Side-chain changes in a minibinder against a DksA/TraR zinc finger protein

The target is a zinc finger DksA/TraR C4-type domain-containing protein from Actinomycetes: MTSSDPNWRQLLADERAYAQSRADELRDSLDALIRKRQNESDDDEHDPEGDSLSSQWSMLTGLLESSKRQLREIDEASARLAEGAYGFCSSCGEPIPEGQLMARPFRAHCVECAKTRESPA

The starting design is a 69-residue helical minibinder: SYEEDAELILRILSRLNGGPSTEEVIEKFLEKGIDDMVKKAKEQLKENGVEEYLEDADALKEYMEEVLQ

The site spans two parts of the target. One is a helical face bearing Leu11, Glu15, Tyr18 and Arg22. The other holds the helical residues Gly99, Gln100, Met102, Ala103 and Val111, together with the loop residues Arg104, Pro105 and Arg107. All structures and binding effects here are computed, not measured. Each change is made to the binder, starting from the best design so far, called the working design.

Glu7Gln removes the charge from a residue in the binder's first helix that hydrogen bonds to target Tyr18 and forms a salt bridge with target Arg22. Predicted affinity stays about level, and the change is not kept. Gln7 only grazes Tyr18, which suggests that the two polar contacts add little net binding.

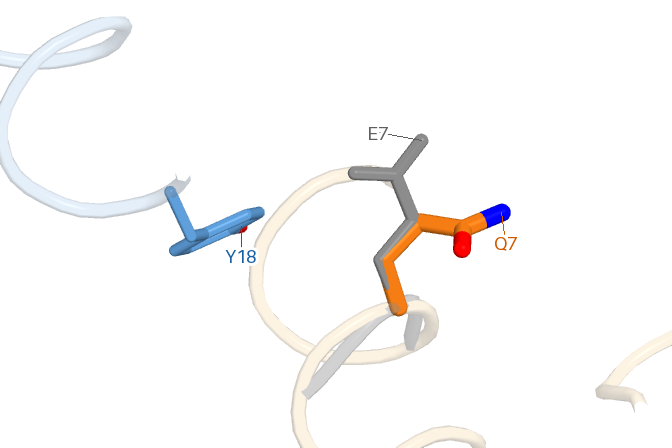
Glu7Gln beside target Tyr18, with the old side chain in gray, the new one in orange and the target in blue. Here and below, any dashes link polar atoms that lie close in one sampled model; the text follows the consensus of the predictions, so the two can differ.

Arg11Val shortens a side chain that pairs with target Glu15 and lies against target Tyr18. Relative to the working design, it is predicted to bind about the same, so Arg11 stays. Val11 has no lasting contact with the target, and the binder shifts. Its Glu7 and Arg15 lose hydrogen bonds to target Tyr18 and the Ala103 backbone, respectively, and its Glu4 nears the like charge of target Glu25. In possible compensation, binder Leu16 meets target Gly99, and the backbone of binder Gly49 hydrogen bonds to target Arg107.

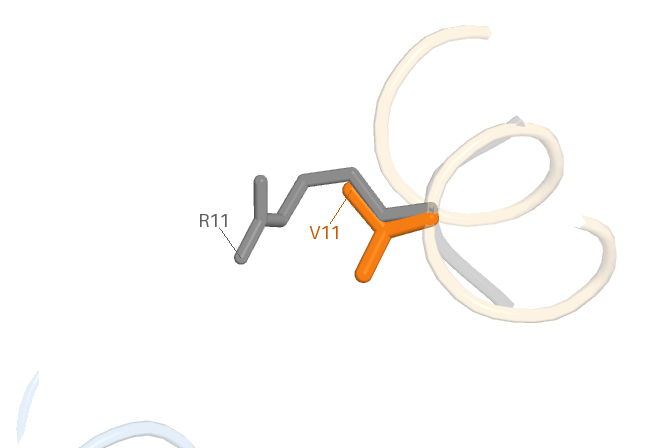
Arg11Val, with no target residue near enough to draw.

Arg15Trp replaces an arginine that forms a salt bridge with target Glu15, hydrogen bonds to the target backbone at Met102 and Ala103, and rests on Met102 and Pro105. The computed verdict is a loss. The model cannot place this variant reliably on the target. A rigid, neutral indole probably cannot reproduce arginine's combination of reach, charge and hydrogen bond donors.

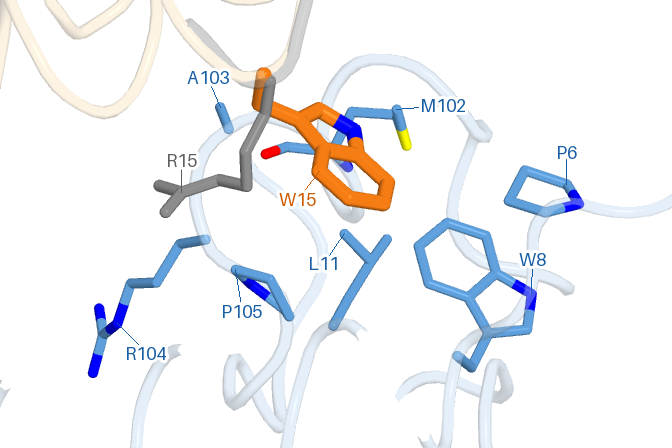
Arg15Trp overlaid on the earlier pose, near target Trp8, Leu11, Met102, Ala103 and Pro105.

Leu30Lys puts a charge on the second helix, at a position with no stable target contact. The mutant is expected to bind more tightly, and it becomes the working design. Lys30 does not engage the target either, although binder Glu7 now packs against target Tyr18. The benefit seems indirect, and the contacts do not clearly explain it.

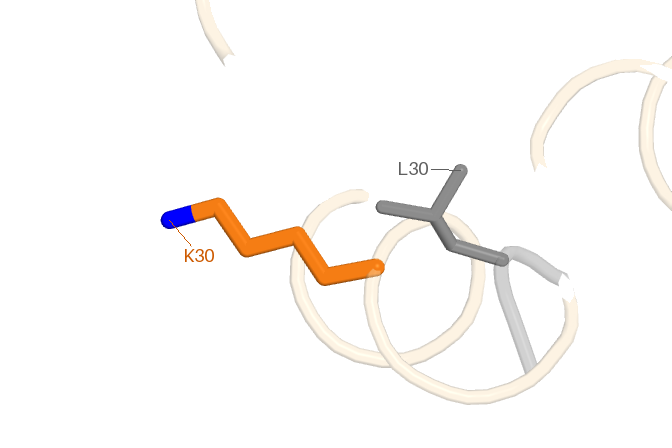
Leu30Lys, with no target residue within drawing range.

Asp5Ser, Gln44Leu and Tyr53His come together. Of the old residues, only Tyr53, on the fourth helix, steadily touches the target, at Ala103. The changes make for a looser binder in the prediction and are dropped. No dependable pose emerges. The smaller histidine ring may cover Ala103 less well, but its effect cannot be separated from the other two.

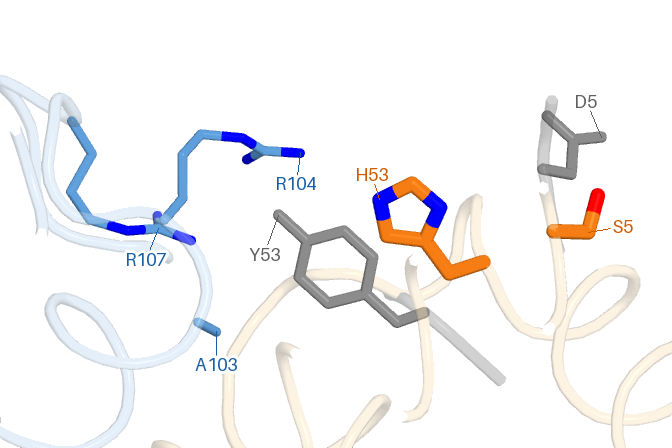
Tyr53His and Asp5Ser, shown with target Ala103, Arg104 and Arg107.

Another design combines Arg11Tyr, Leu16Tyr and Glu52Trp. Beforehand, Arg11 contacts target Glu15 and Tyr18, Leu16 rests on target Met102, and Glu52 pairs with target Arg107 while touching Val111. Predicted affinity falls sharply, and the binding arrangement is uncertain. Two salt-bridging residues give way and three aromatic side chains arrive at once, so no single change can be blamed.

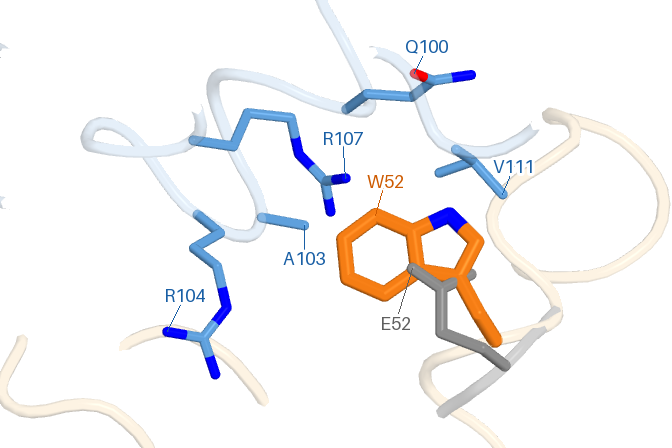
Glu52Trp from the combined design, overlaid on the earlier pose near target Gln100, Ala103, Arg104, Arg107 and Val111.

Arg11Leu, Val50Tyr and Glu52Ile alter the same two charged residues, plus a loop valine that sits against target Gln100 and Ala103. Compared with the working design, this one is predicted to bind far worse. It has no trustworthy pose. Lost charge pairing and crowding at the loop are both plausible causes.

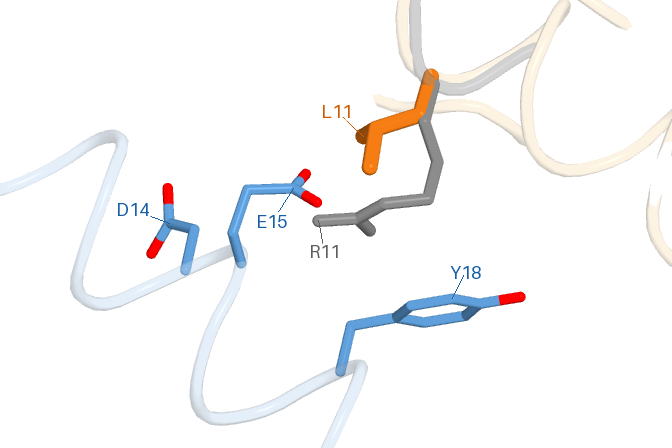
Arg11Leu overlaid on the earlier pose, beside target Asp14, Glu15 and Tyr18.

Arg11Phe, on its own, puts an aromatic ring where arginine meets target Glu15 and Tyr18. The calculation returns a loss, with no well-defined complex. Since valine is tolerated here, the missing salt bridge is unlikely to be the whole reason. A broad, rigid ring may fit less easily than either a flexible chain or a small one.

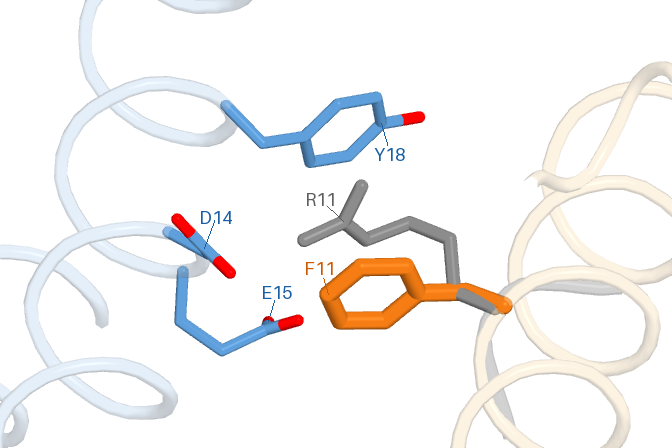
Arg11Phe set onto the earlier pose, with target Asp14, Glu15 and Tyr18.

Glu52Lys reverses the charge of the fourth-helix residue that pairs with target Arg107 and touches Val111. The mutant is expected to bind much less tightly than the working design. Its placement is unresolved, but the likely cost is that attraction to Arg107 turns into repulsion.

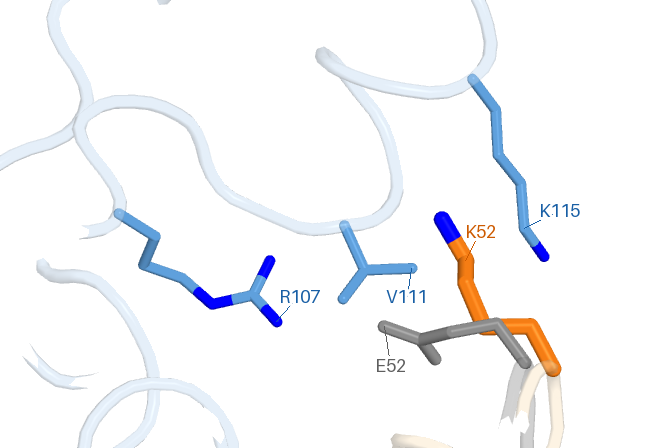
Glu52Lys overlaid on the earlier pose, near target Arg107, Val111 and Lys115.

Gly49Thr adds a side chain to a loop residue that only brushes target Gln100 and Val111. The model makes this a far looser binder and finds no settled pose. Such light contacts do not explain so large a loss. Glycine may allow a backbone turn, or a close approach to the target, that branched threonine cannot.

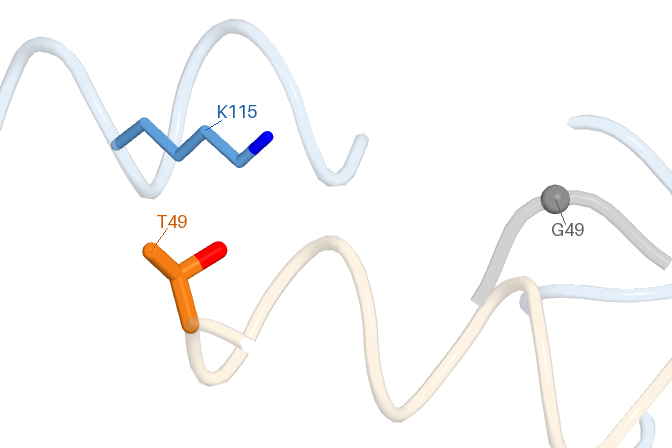
Gly49Thr set onto the earlier pose, with target Lys115.

Glu52Trp now appears alone, replacing the glutamate that contacts target Arg107 and Val111. Predicted affinity drops steeply, and the binder cannot be positioned with confidence. This change could by itself account for the loss in the earlier design that contains it. With both lysine and tryptophan faring badly, the negative charge facing Arg107 is probably what matters.

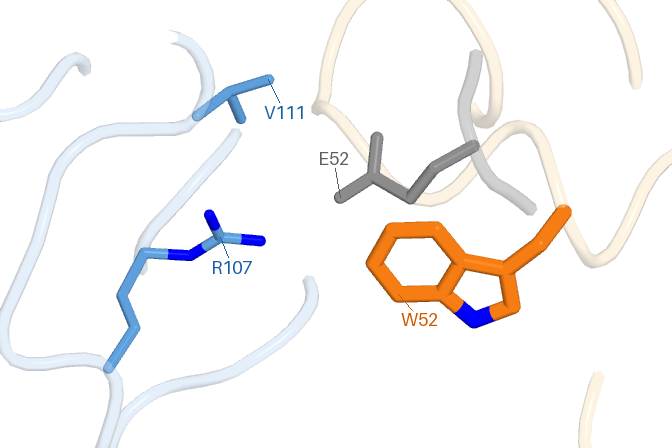
Glu52Trp beside target Arg107 and Val111.

Leu16Tyr also appears alone, replacing the first-helix leucine that lies on target Met102. Relative to the working design, it is predicted to bind far better, and it is carried forward with Lys30. Tyr16 keeps the Met102 contact, packs against target Gly99 and hydrogen bonds to that residue's backbone. Binder Arg15 gains packing on target Glu15 but loses its hydrogen bond to Ala103, and binder Glu7 no longer packs against target Tyr18. Glycine leaves its backbone accessible, which probably suits a ring tipped with a hydroxyl. In the earlier combination, the accompanying changes evidently mask this benefit.

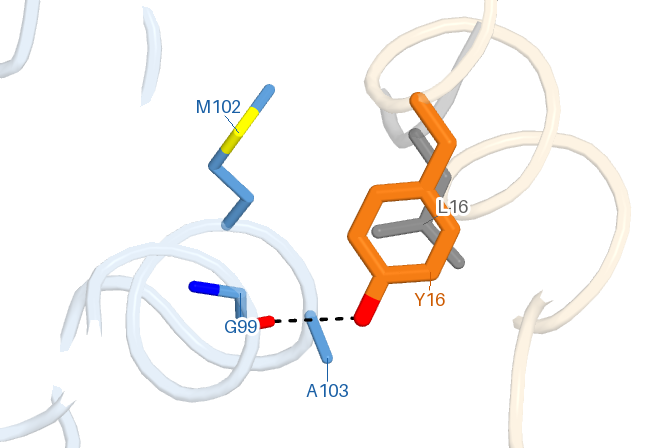
Leu16Tyr with target Gly99, Met102 and Ala103.

Ile9Met, Val25Ile and Asp56Ala change the first, second and fourth helices at positions with no persistent target contact. The computed verdict is a gain, and all three join the working design. The new residues also stay off the target, while binder Glu52 loses its packing on target Val111. The contacts do not account for the gain. Better internal packing or helix stability is possible, but no one change can take the credit.

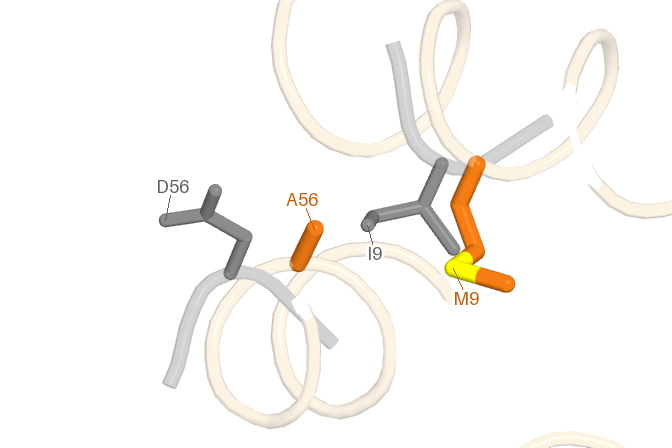
Ile9Met and Asp56Ala, with no target residue close enough to show.

Tyr53Trp enlarges the ring that rests on target Ala103. This mutant is expected to bind far more weakly than the working design. Trp53 lies against target Arg104 instead, and binder Glu7 regains a hydrogen bond to target Tyr18. The larger ring apparently cannot take tyrosine's place over Ala103, and the new contacts do not seem to compensate.

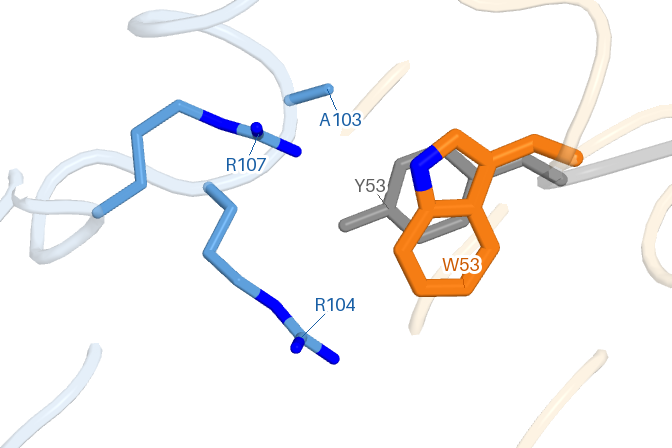
Tyr53Trp with target Ala103, Arg104 and Arg107.

Tyr53Glu exchanges the same ring on target Ala103 for an acid. The prediction is a looser binder, so Tyr53 stays. Glu53 forms a salt bridge with target Arg104, and binder Glu52 touches target Val111 again. Binder Arg15 recovers its hydrogen bond to the target's Ala103 backbone but stops packing on Glu15. As with tryptophan, reaching Arg104 appears to be a poor trade for covering Ala103.

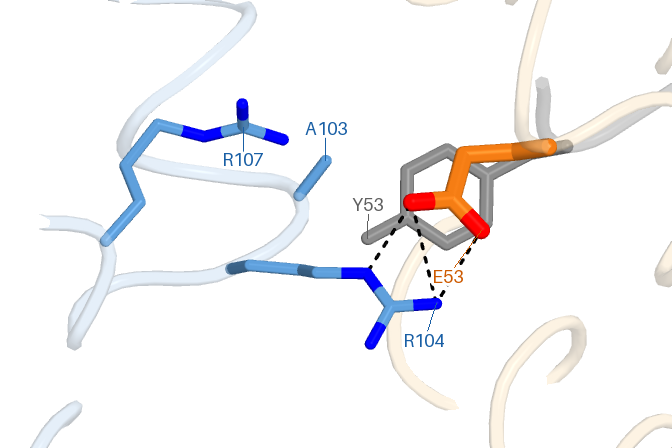
Tyr53Glu with target Ala103, Arg104 and Arg107.

Arg11Asn, Ile12Thr and Tyr53Arg replace the arginine at target Glu15 and Tyr18 and two residues that lie against target Ala103. Predicted affinity suffers a large loss, and no reliable pose is found. Thinner hydrophobic cover over Ala103 and a positive charge near target Arg104 and Arg107 may both contribute, though none of these changes is tested alone.

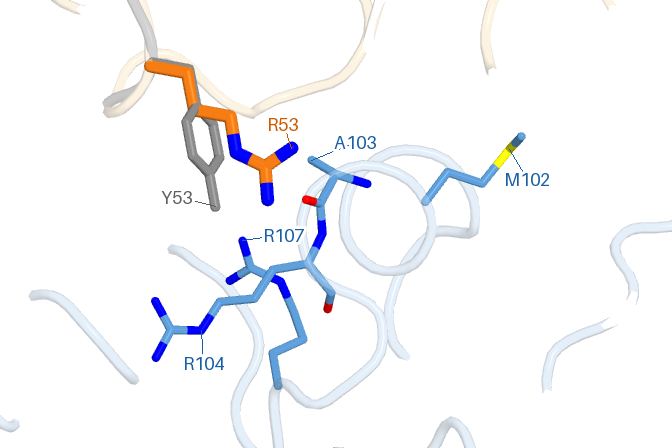
Tyr53Arg overlaid on the earlier pose, near target Met102, Ala103, Arg104 and Arg107.

The best design overall carries Ile9Met, Leu16Tyr, Val25Ile, Leu30Lys and Asp56Ala. It is predicted to bind far better than the starting design, and its interface is modelled with confidence. Its sequence is: SYEEDAELMLRILSRYNGGPSTEEIIEKFKEKGIDDMVKKAKEQLKENGVEEYLEAADALKEYMEEVLQ

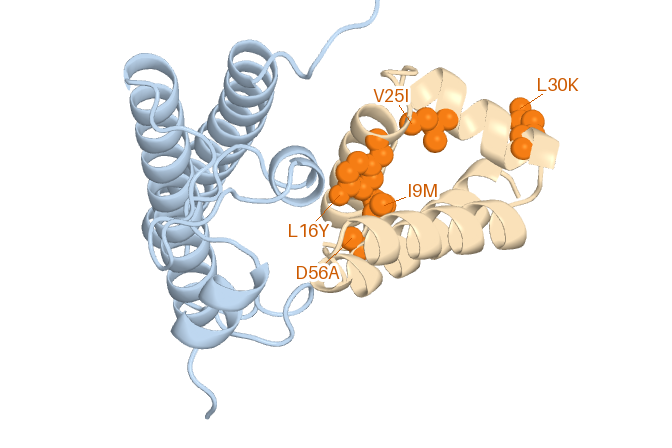
The whole final complex, with the target in pale blue, the binder in pale orange and the side chains that differ from the start as orange spheres.

The predictions favor a binder that covers the target from Gly99 to Ala103 and pairs with the charges on either side. Binder Ile12, Val50 and Tyr53 supply hydrophobic surface around target Ala103, with tyrosine the best of the residues tried at 53. Tyrosine at binder position 16 adds packing and a backbone hydrogen bond at target Gly99, which binder Asn48 also touches. Binder position 15 favors arginine, which reaches both target Glu15 and the Met102 backbone, and position 52 favors an acid facing target Arg107.

Toward target Tyr18 and Arg22, the predictions are more forgiving. Binder Glu4 pairs with Arg22 in the final model, and glutamine at binder position 7 or valine at 11 is about neutral in the starting design. Changes away from the interface can also help. The predictions argue against phenylalanine at binder position 11, tryptophan at 15, 52 or 53, a positive charge at 52, an acid at 53, and a branched residue such as threonine in place of the loop's Gly49.